A phenylalanine on a strand near the N terminus marked the binding site on the anti-Pycsar protein Apyc1 from Bacillales, where it and two other phenylalanines offered a hydrophobic surface to a 120-residue nanobody. All structures and binding outcomes described here were computed, and none was measured.

Target sequence: MKIFPLGVGGAFTKSNYHNNYIIELDNKFLLIDAGTTLRNSLPAASFNYLAIDYVFISHLHYDHVGGLEELVMSRFWQFENGRHSPLKTTIIVHEKLVALLKNYLGNSLDNQGRTVDDFCDFILLKDGMPFTIGKYSFSVIDTTNFHADGLISAGFKLSSESANIVFSGDIKNLVAANLVQHVDENTVAIFQDVSFTFNGVHATLEEVLDYYPVSFHEIIYAMHYNDNAEDYKEEIQAAKIRLVKMQEVLEII

Starting nanobody: EVQLVESGGGLVKPGGSLRLSCAASGFIFRYFAMAWFRQAPGKEREFVSAITSDGSTDYADSVKGRFTISRDNAKNSLYLQMNSLRAEDTAVYYCAAYIGLGGKIHVLYWGQGTLVTVSS

Modelled complex:
């Protein structure tokens, strides 16, 4: 598997793109979230949005969903030899979120005799029921209420036969989410959102380091960080965590 | 199975021309940015030229004005027209599909290569 961080910034970033990823899985391309910066981050990677096979949406904050409508519309309004040749968008999403996501998209797509289902195919993710992409297994992690109270949200675990990665998604309450239960001896990376200053809806570096056993710190990949991350280089180095860099390939599994 | 198969290499005199071809299969060619690389004996593999899925091109300074990259999406084919060939152009030429992260080319798929020899 190859991981292409399109961006690794938080919602208000000016020097980064939103925390969105392309993951290559047996010649299939999985997009992790579609924030408003997606229209800039895909061309910056020379990656054609038509090559996306699956889209995972973690939750409905704009830095994770705000570019999805444009992606869906651009893929649908394709023409070959002057004929409409639509490409549907396959969205994998937690079953709890699908009704809200369809309503969100429907506000712009439900017209002229069409609905969201003419533009998208939905694959519902359920707790304990992994989705298979090639030789890989995608398992949703329900983090509802642990990012922001009252908000449906999810992370995921992505597994091969011998190794896995854990994506926290956006999260504040690590203990209540019990993220560590998903980490095992085959886990090679924990992609963890990190705030370097106090934040009401994202765990701080101190909270992350206190939560995870010291033996896991060397596999923590900090993501979804604010533009002030450069001011914390010494703290990051002392913590022995890794900082995900936008537009830098990760070859992990 | 993804395959990139180069052809059109051979022996050519200095000042001559060759056209390299790359046939792609196992993926949707028109969705991918494509590039040519080359490797001379005893040297590292180096960038030659790139073309995005929408047709924007880039060239290494050493080949600019002499080489022309093109693609035919209907034939799933990438081309390199090489004119005014020089002895230093002698190399194995590789077709590649790539993703461009942070201004760097990250190759997704490599071809097997075709030898170009420029010699008197």

Numbering is sequential along each chain rather than by an antibody scheme, and every mutation was in the binder. At the start, its CDR3 lay against target Phe4, Phe29 and Phe47, while its CDR1 reached target Phe29, Asn48, Leu50, Ala51 and Glu80. Each variant was made from the running best, initially the starting design.

Ile99Leu, in CDR3, was predicted to bind far worse than the start. The isoleucine had rested against target Phe4, Ala45 and Phe47, whereas the variant could not be placed reliably. The two side chains match in size and differ in branching, which suggested that shape mattered in this setting.

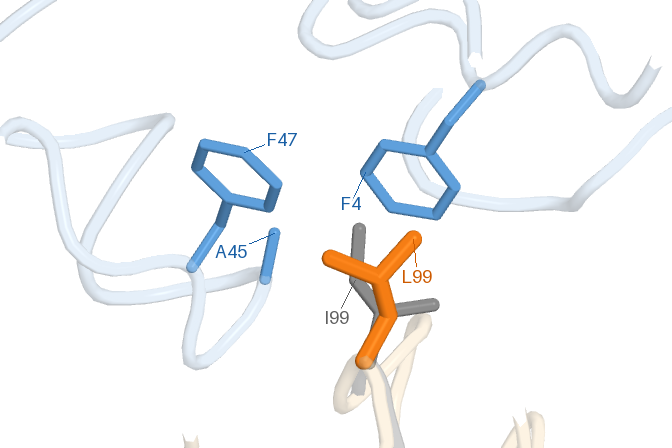
Ile99Leu, with the old side chain in gray, the new one in orange and target Phe4, Ala45 and Phe47 in blue. Only one of the repeated predictions is pictured each time, with dashes for its possible hydrogen bonds; only those that persist from model to model count as bonds in the text.

Ile99Met with Leu108Phe, both in CDR3, scored below the start. Binder Leu108 had touched target Phe4 and Phe29, sharing Phe4 with binder Ile99, and no dependable complex emerged after the change. Both replacements were hydrophobic, so that property alone was apparently insufficient.

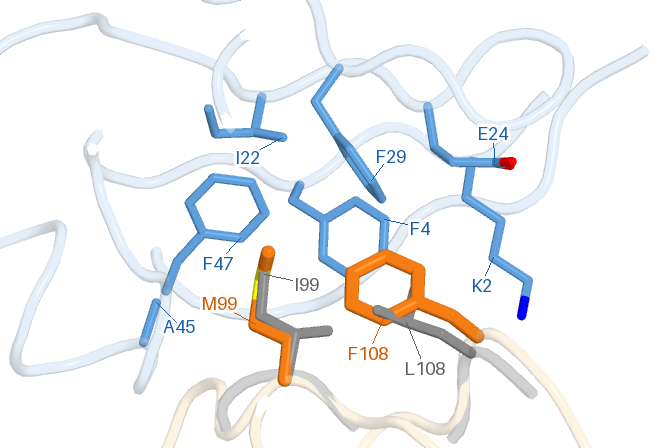
Ile99Met and Leu108Phe among target residues including Phe4, Phe29 and Phe47.

By the model, Phe32Trp in CDR1 with Ile99Lys was far less likely to bind. Binder Phe32 had contacted target Phe29 and Ala51, but the variant's placement was uncertain. A larger ring may have crowded that spot, or a charge at position 99 may have been costly to bury.

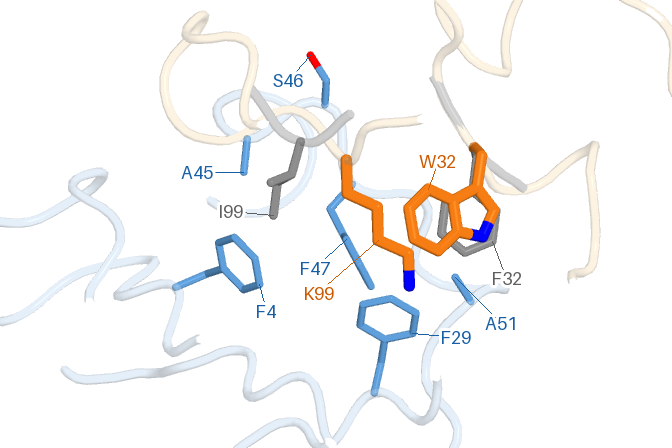
Ile99Lys and Phe32Trp laid onto the earlier design's pose, near target Phe4, Phe29, Phe47 and Ala51.

Gly100Ile, in CDR3, was predicted to bind worse. The glycine's backbone hydrogen bond with target Ala45 gave way to packing against target Ser46, and the nanobody shifted. It gained backbone hydrogen bonds to target Asn48 and Asn27, but CDR1 lost contacts with target Ala51 and Phe29, and binder Ser53 lost its own bond to Asn48. The branched side chain may not have fitted the original arrangement.

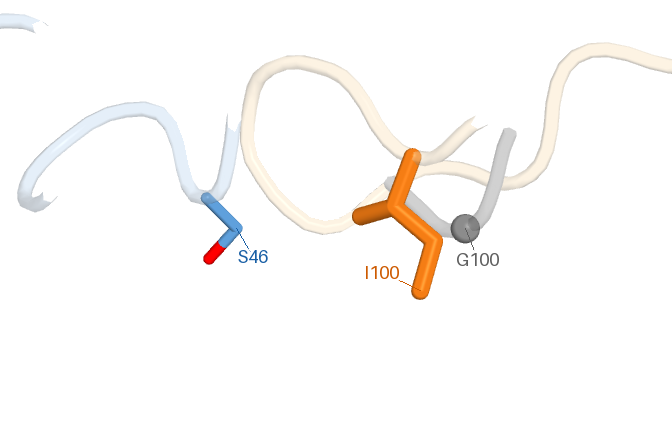
Gly100Ile beside target Ser46, with the old binder laid onto the new pose.

Tyr31Asn in CDR1 with His106Leu in CDR3 scored far below the start. The tyrosine had lain against target Asn48, Leu50 and Ala51, and the histidine against target Val249. The variant had no well-defined binding position, and the loss of either ring could have been responsible.

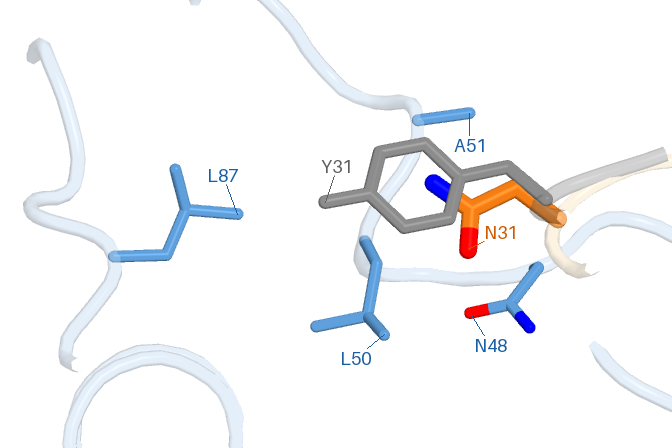
Tyr31Asn with target Asn48, Leu50, Ala51 and Leu87.

Phe32Leu with His106Tyr was predicted to bind better and became the running best. Binder Leu32 kept the contact with target Phe29 but not Ala51, while Tyr106 still met target Val249. Hydrogen bonds appeared from the backbone of binder Gly26 to target Asn27, and from binder Tyr109 to target Glu24. These may explain the gain, which could not be assigned to either mutation.

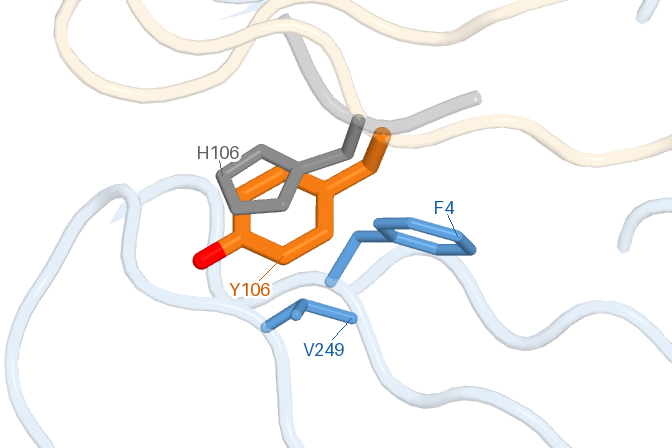
His106Tyr beside target Phe4 and Val249.

Gly100Phe scored below the new running best. The residue retained its backbone bond with target Ala45 and added packing against target Ser46, but binder Leu32 came away from target Phe29. That loss may have outweighed contact with a small polar residue.

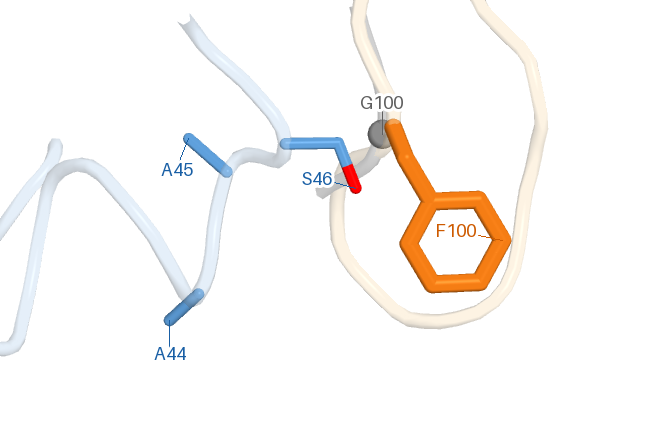
Gly100Phe next to target Ala44, Ala45 and Ser46.

Combining Tyr31Trp, Gly100Trp and Gly102His made binding far less likely, by the model. Binder Tyr31 had been touching target Leu50, Ala51 and Leu87, Gly100 had bonded to target Ala45, and Gly102 had grazed target Gln247. No reliable complex was found, perhaps because of the added bulk or the loss of two flexible CDR3 glycines.

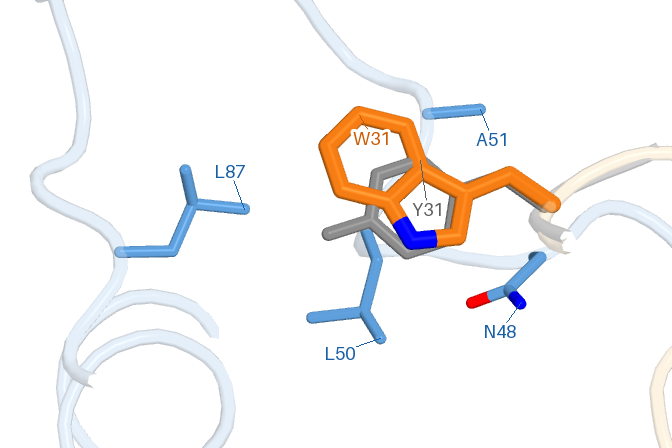
Tyr31Trp with target Asn48, Leu50, Ala51 and Leu87.

Ile28Lys, in CDR1, scored above the running best and was carried forward. The isoleucine had made no lasting contact, whereas the lysine formed a salt bridge with target Asp53. As this was the only mutation, pairing an idle position with a nearby negative charge was the likely benefit.

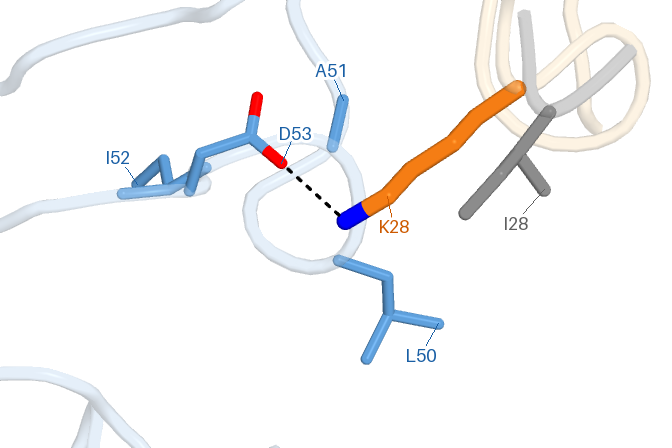
Ile28Lys near target Leu50, Ala51, Ile52 and Asp53.

Tyr31Asn with the CDR2 mutation Ser53Thr was predicted to bind far worse. Binder Asn31 still touched target Leu50 and Ala51 and bonded to the Leu50 backbone, but no longer packed against target Asn48. Binder Thr53 only brushed Asn48, to which the serine had hydrogen-bonded. Despite new CDR3 contacts with target Ala45 and Lys2, binder Lys28 lost its salt bridge and Tyr106 left target Lys2 and Phe4. The ring at position 31 may have helped seat both loops, though its role was not isolated.

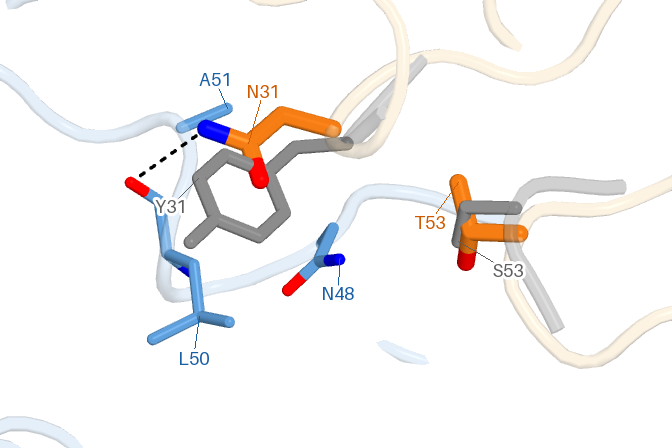
Tyr31Asn and Ser53Thr beside target Asn48, Leu50 and Ala51.

Lys28Thr with Leu32His was less likely to bind, by the model. Neither new residue held a contact, so the salt bridge to target Asp53 and the leucine's packing against target Phe29 disappeared. The nanobody moved, with its Ile99 trading target Phe4 for Phe29 and its Gly100 losing the bond to target Ala45. Threonine lacks lysine's reach and charge, and histidine was perhaps too polar for its spot.

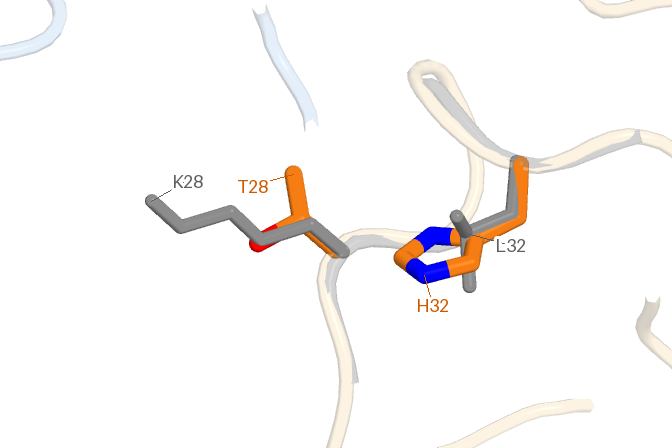
Lys28Thr and Leu32His, with the old binder laid onto the new pose.

Leu32Ala with Ser53Thr scored below the running best. Here the threonine preserved the hydrogen bond to target Asn48, but the alanine fell short of target Phe29, and binder Leu108 lost a backbone bond to target Lys2. The shortened side chain at position 32 was thus the more plausible cause.

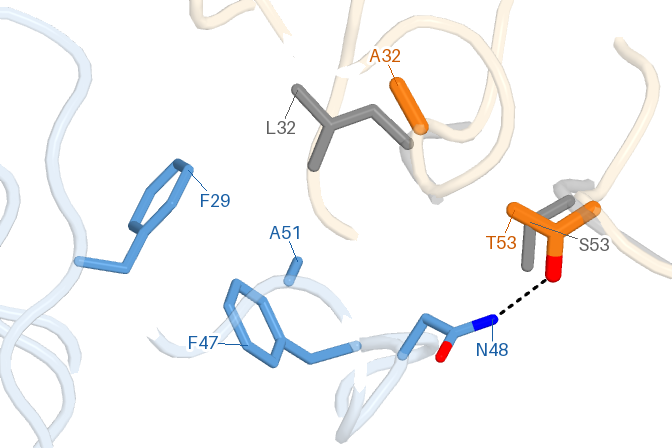
Ser53Thr and Leu32Ala with target Phe29, Phe47, Asn48 and Ala51.

Leu32Phe, Ile99Leu and Gly100Phe together were predicted to bind better, and all three entered the running best. The restored Phe32 reached target Phe47 and Ala51 as well as Phe29. Binder Leu99 kept target Phe4 and Phe47 but released Ala45, which binder Leu101 picked up. Binder Phe100 made a backbone hydrogen bond to target Ser46 instead of Ala45, and Ser53 lost its bond to target Asn48. Ile99Leu and Gly100Phe had each been unfavorable alone in earlier designs, so their fit apparently depended on the surrounding residues.

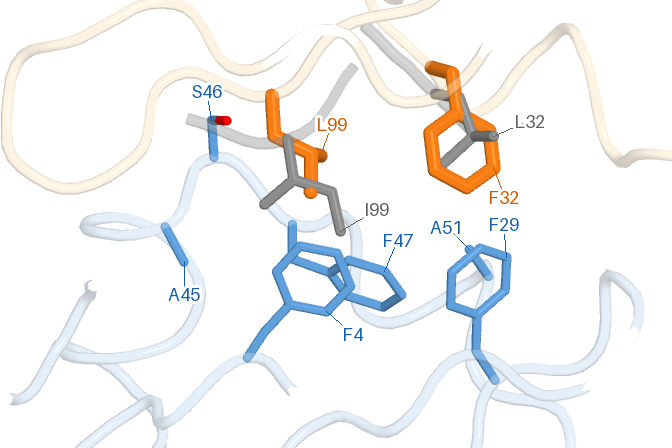
Ile99Leu and Leu32Phe among target residues including Phe4, Phe29, Phe47 and Ala51.

Ser53Gly scored about level with the running best and was not kept. By then the serine only skimmed target Asn48, so there was probably little to lose when glycine made no contact. CDR3 also shed packing against target Lys2, Glu248 and, through binder Leu101, Val249, without an evident penalty.

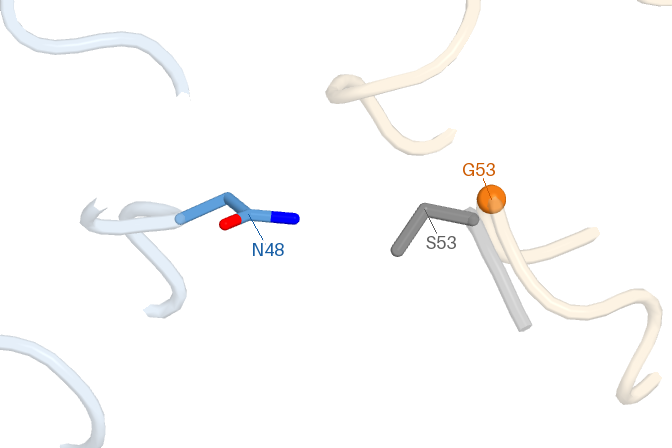
Ser53Gly beside target Asn48.

A variant carrying Tyr31Thr, Phe32Trp and Ser53Tyr was predicted to bind far worse. Binder Tyr31 and Phe32 had together covered target Phe29, Phe47, Asn48, Leu50 and Ala51, and their replacement left no trustworthy placement. Removing one ring and enlarging the other may have spoiled the fit, although added bulk at position 53 could also have contributed.

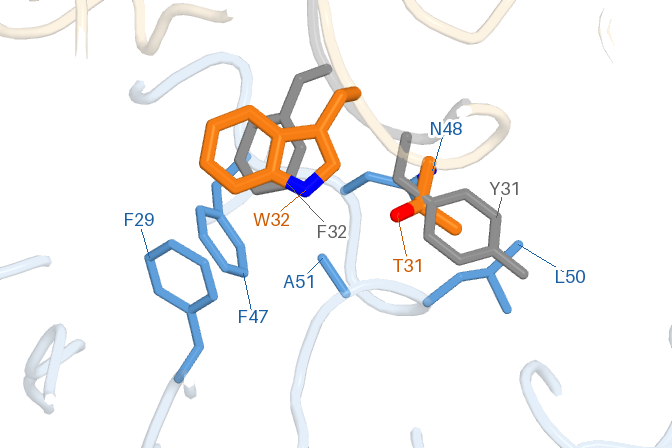
Tyr31Thr and Phe32Trp with target Phe29, Phe47, Asn48, Leu50 and Ala51.

Lys28His was about as likely to bind as the running best, by the model, and the lysine stayed. Histidine replaced the salt bridge to target Asp53 with a hydrogen bond and also leaned on target Ala51, which seemed an even exchange.

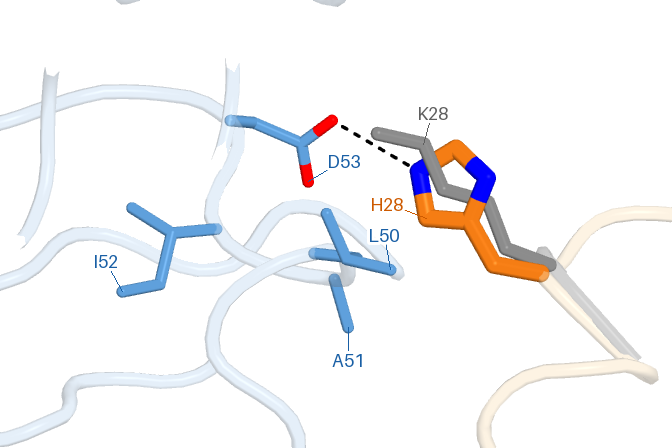
Lys28His near target Leu50, Ala51, Ile52 and Asp53.

Tyr106Pro scored far below the running best. The tyrosine had spanned target Lys2, Phe4, Val249 and Glu251, hydrogen-bonding to the last, and the variant could not be positioned with confidence. Proline offers neither an aromatic face nor a hydroxyl, and its constrained backbone may also have distorted CDR3.

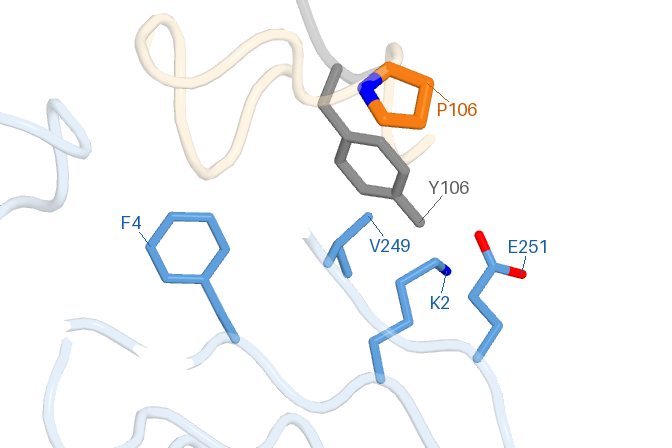
Tyr106Pro with target Lys2, Phe4, Val249 and Glu251.

The best design overall carried Ile28Lys, Ile99Leu, Gly100Phe and His106Tyr, with position 32 back at phenylalanine. It was predicted to bind far better than the start, through a confidently modelled interface.

Final nanobody: EVQLVESGGGLVKPGGSLRLSCAASGFKFRYFAMAWFRQAPGKEREFVSAITSDGSTDYADSVKGRFTISRDNAKNSLYLQMNSLRAEDTAVYYCAAYLFLGGKIYVLYWGQGTLVTVSS

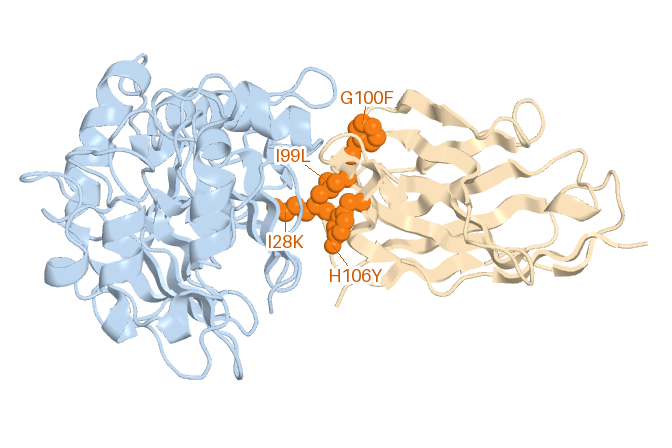
The whole final complex, with the target in pale blue, the binder in pale orange and side chains that differ from the start as orange spheres.

The predictions favored a binder that covered target Phe4, Phe29 and Phe47 with closely fitting hydrophobic side chains, here Phe32, Leu99 and Leu108. Around them, they favored tyrosine at 31 against target Asn48, Leu50 and Ala51, and tyrosine at 106 for both packing and a hydrogen bond to target Glu251. Binder Leu101 bridged target Ala45 and the stretch from Gln247 to Val249. The target's acidic residues took basic or hydrogen-bonding partners: lysine or histidine at 28 for Asp53, Arg30 for Glu80 and Tyr109 for Glu24. Binder position 53 needed no side chain in the final setting.

The variants to avoid, by these predictions, were those with lysine at 99, alanine, histidine or tryptophan at 32, a replacement for Tyr31, or proline at 106, although only the proline was tested alone. Leucine at 99 and phenylalanine at 100 were favored only when introduced together with Phe32, so these positions were best judged as a set.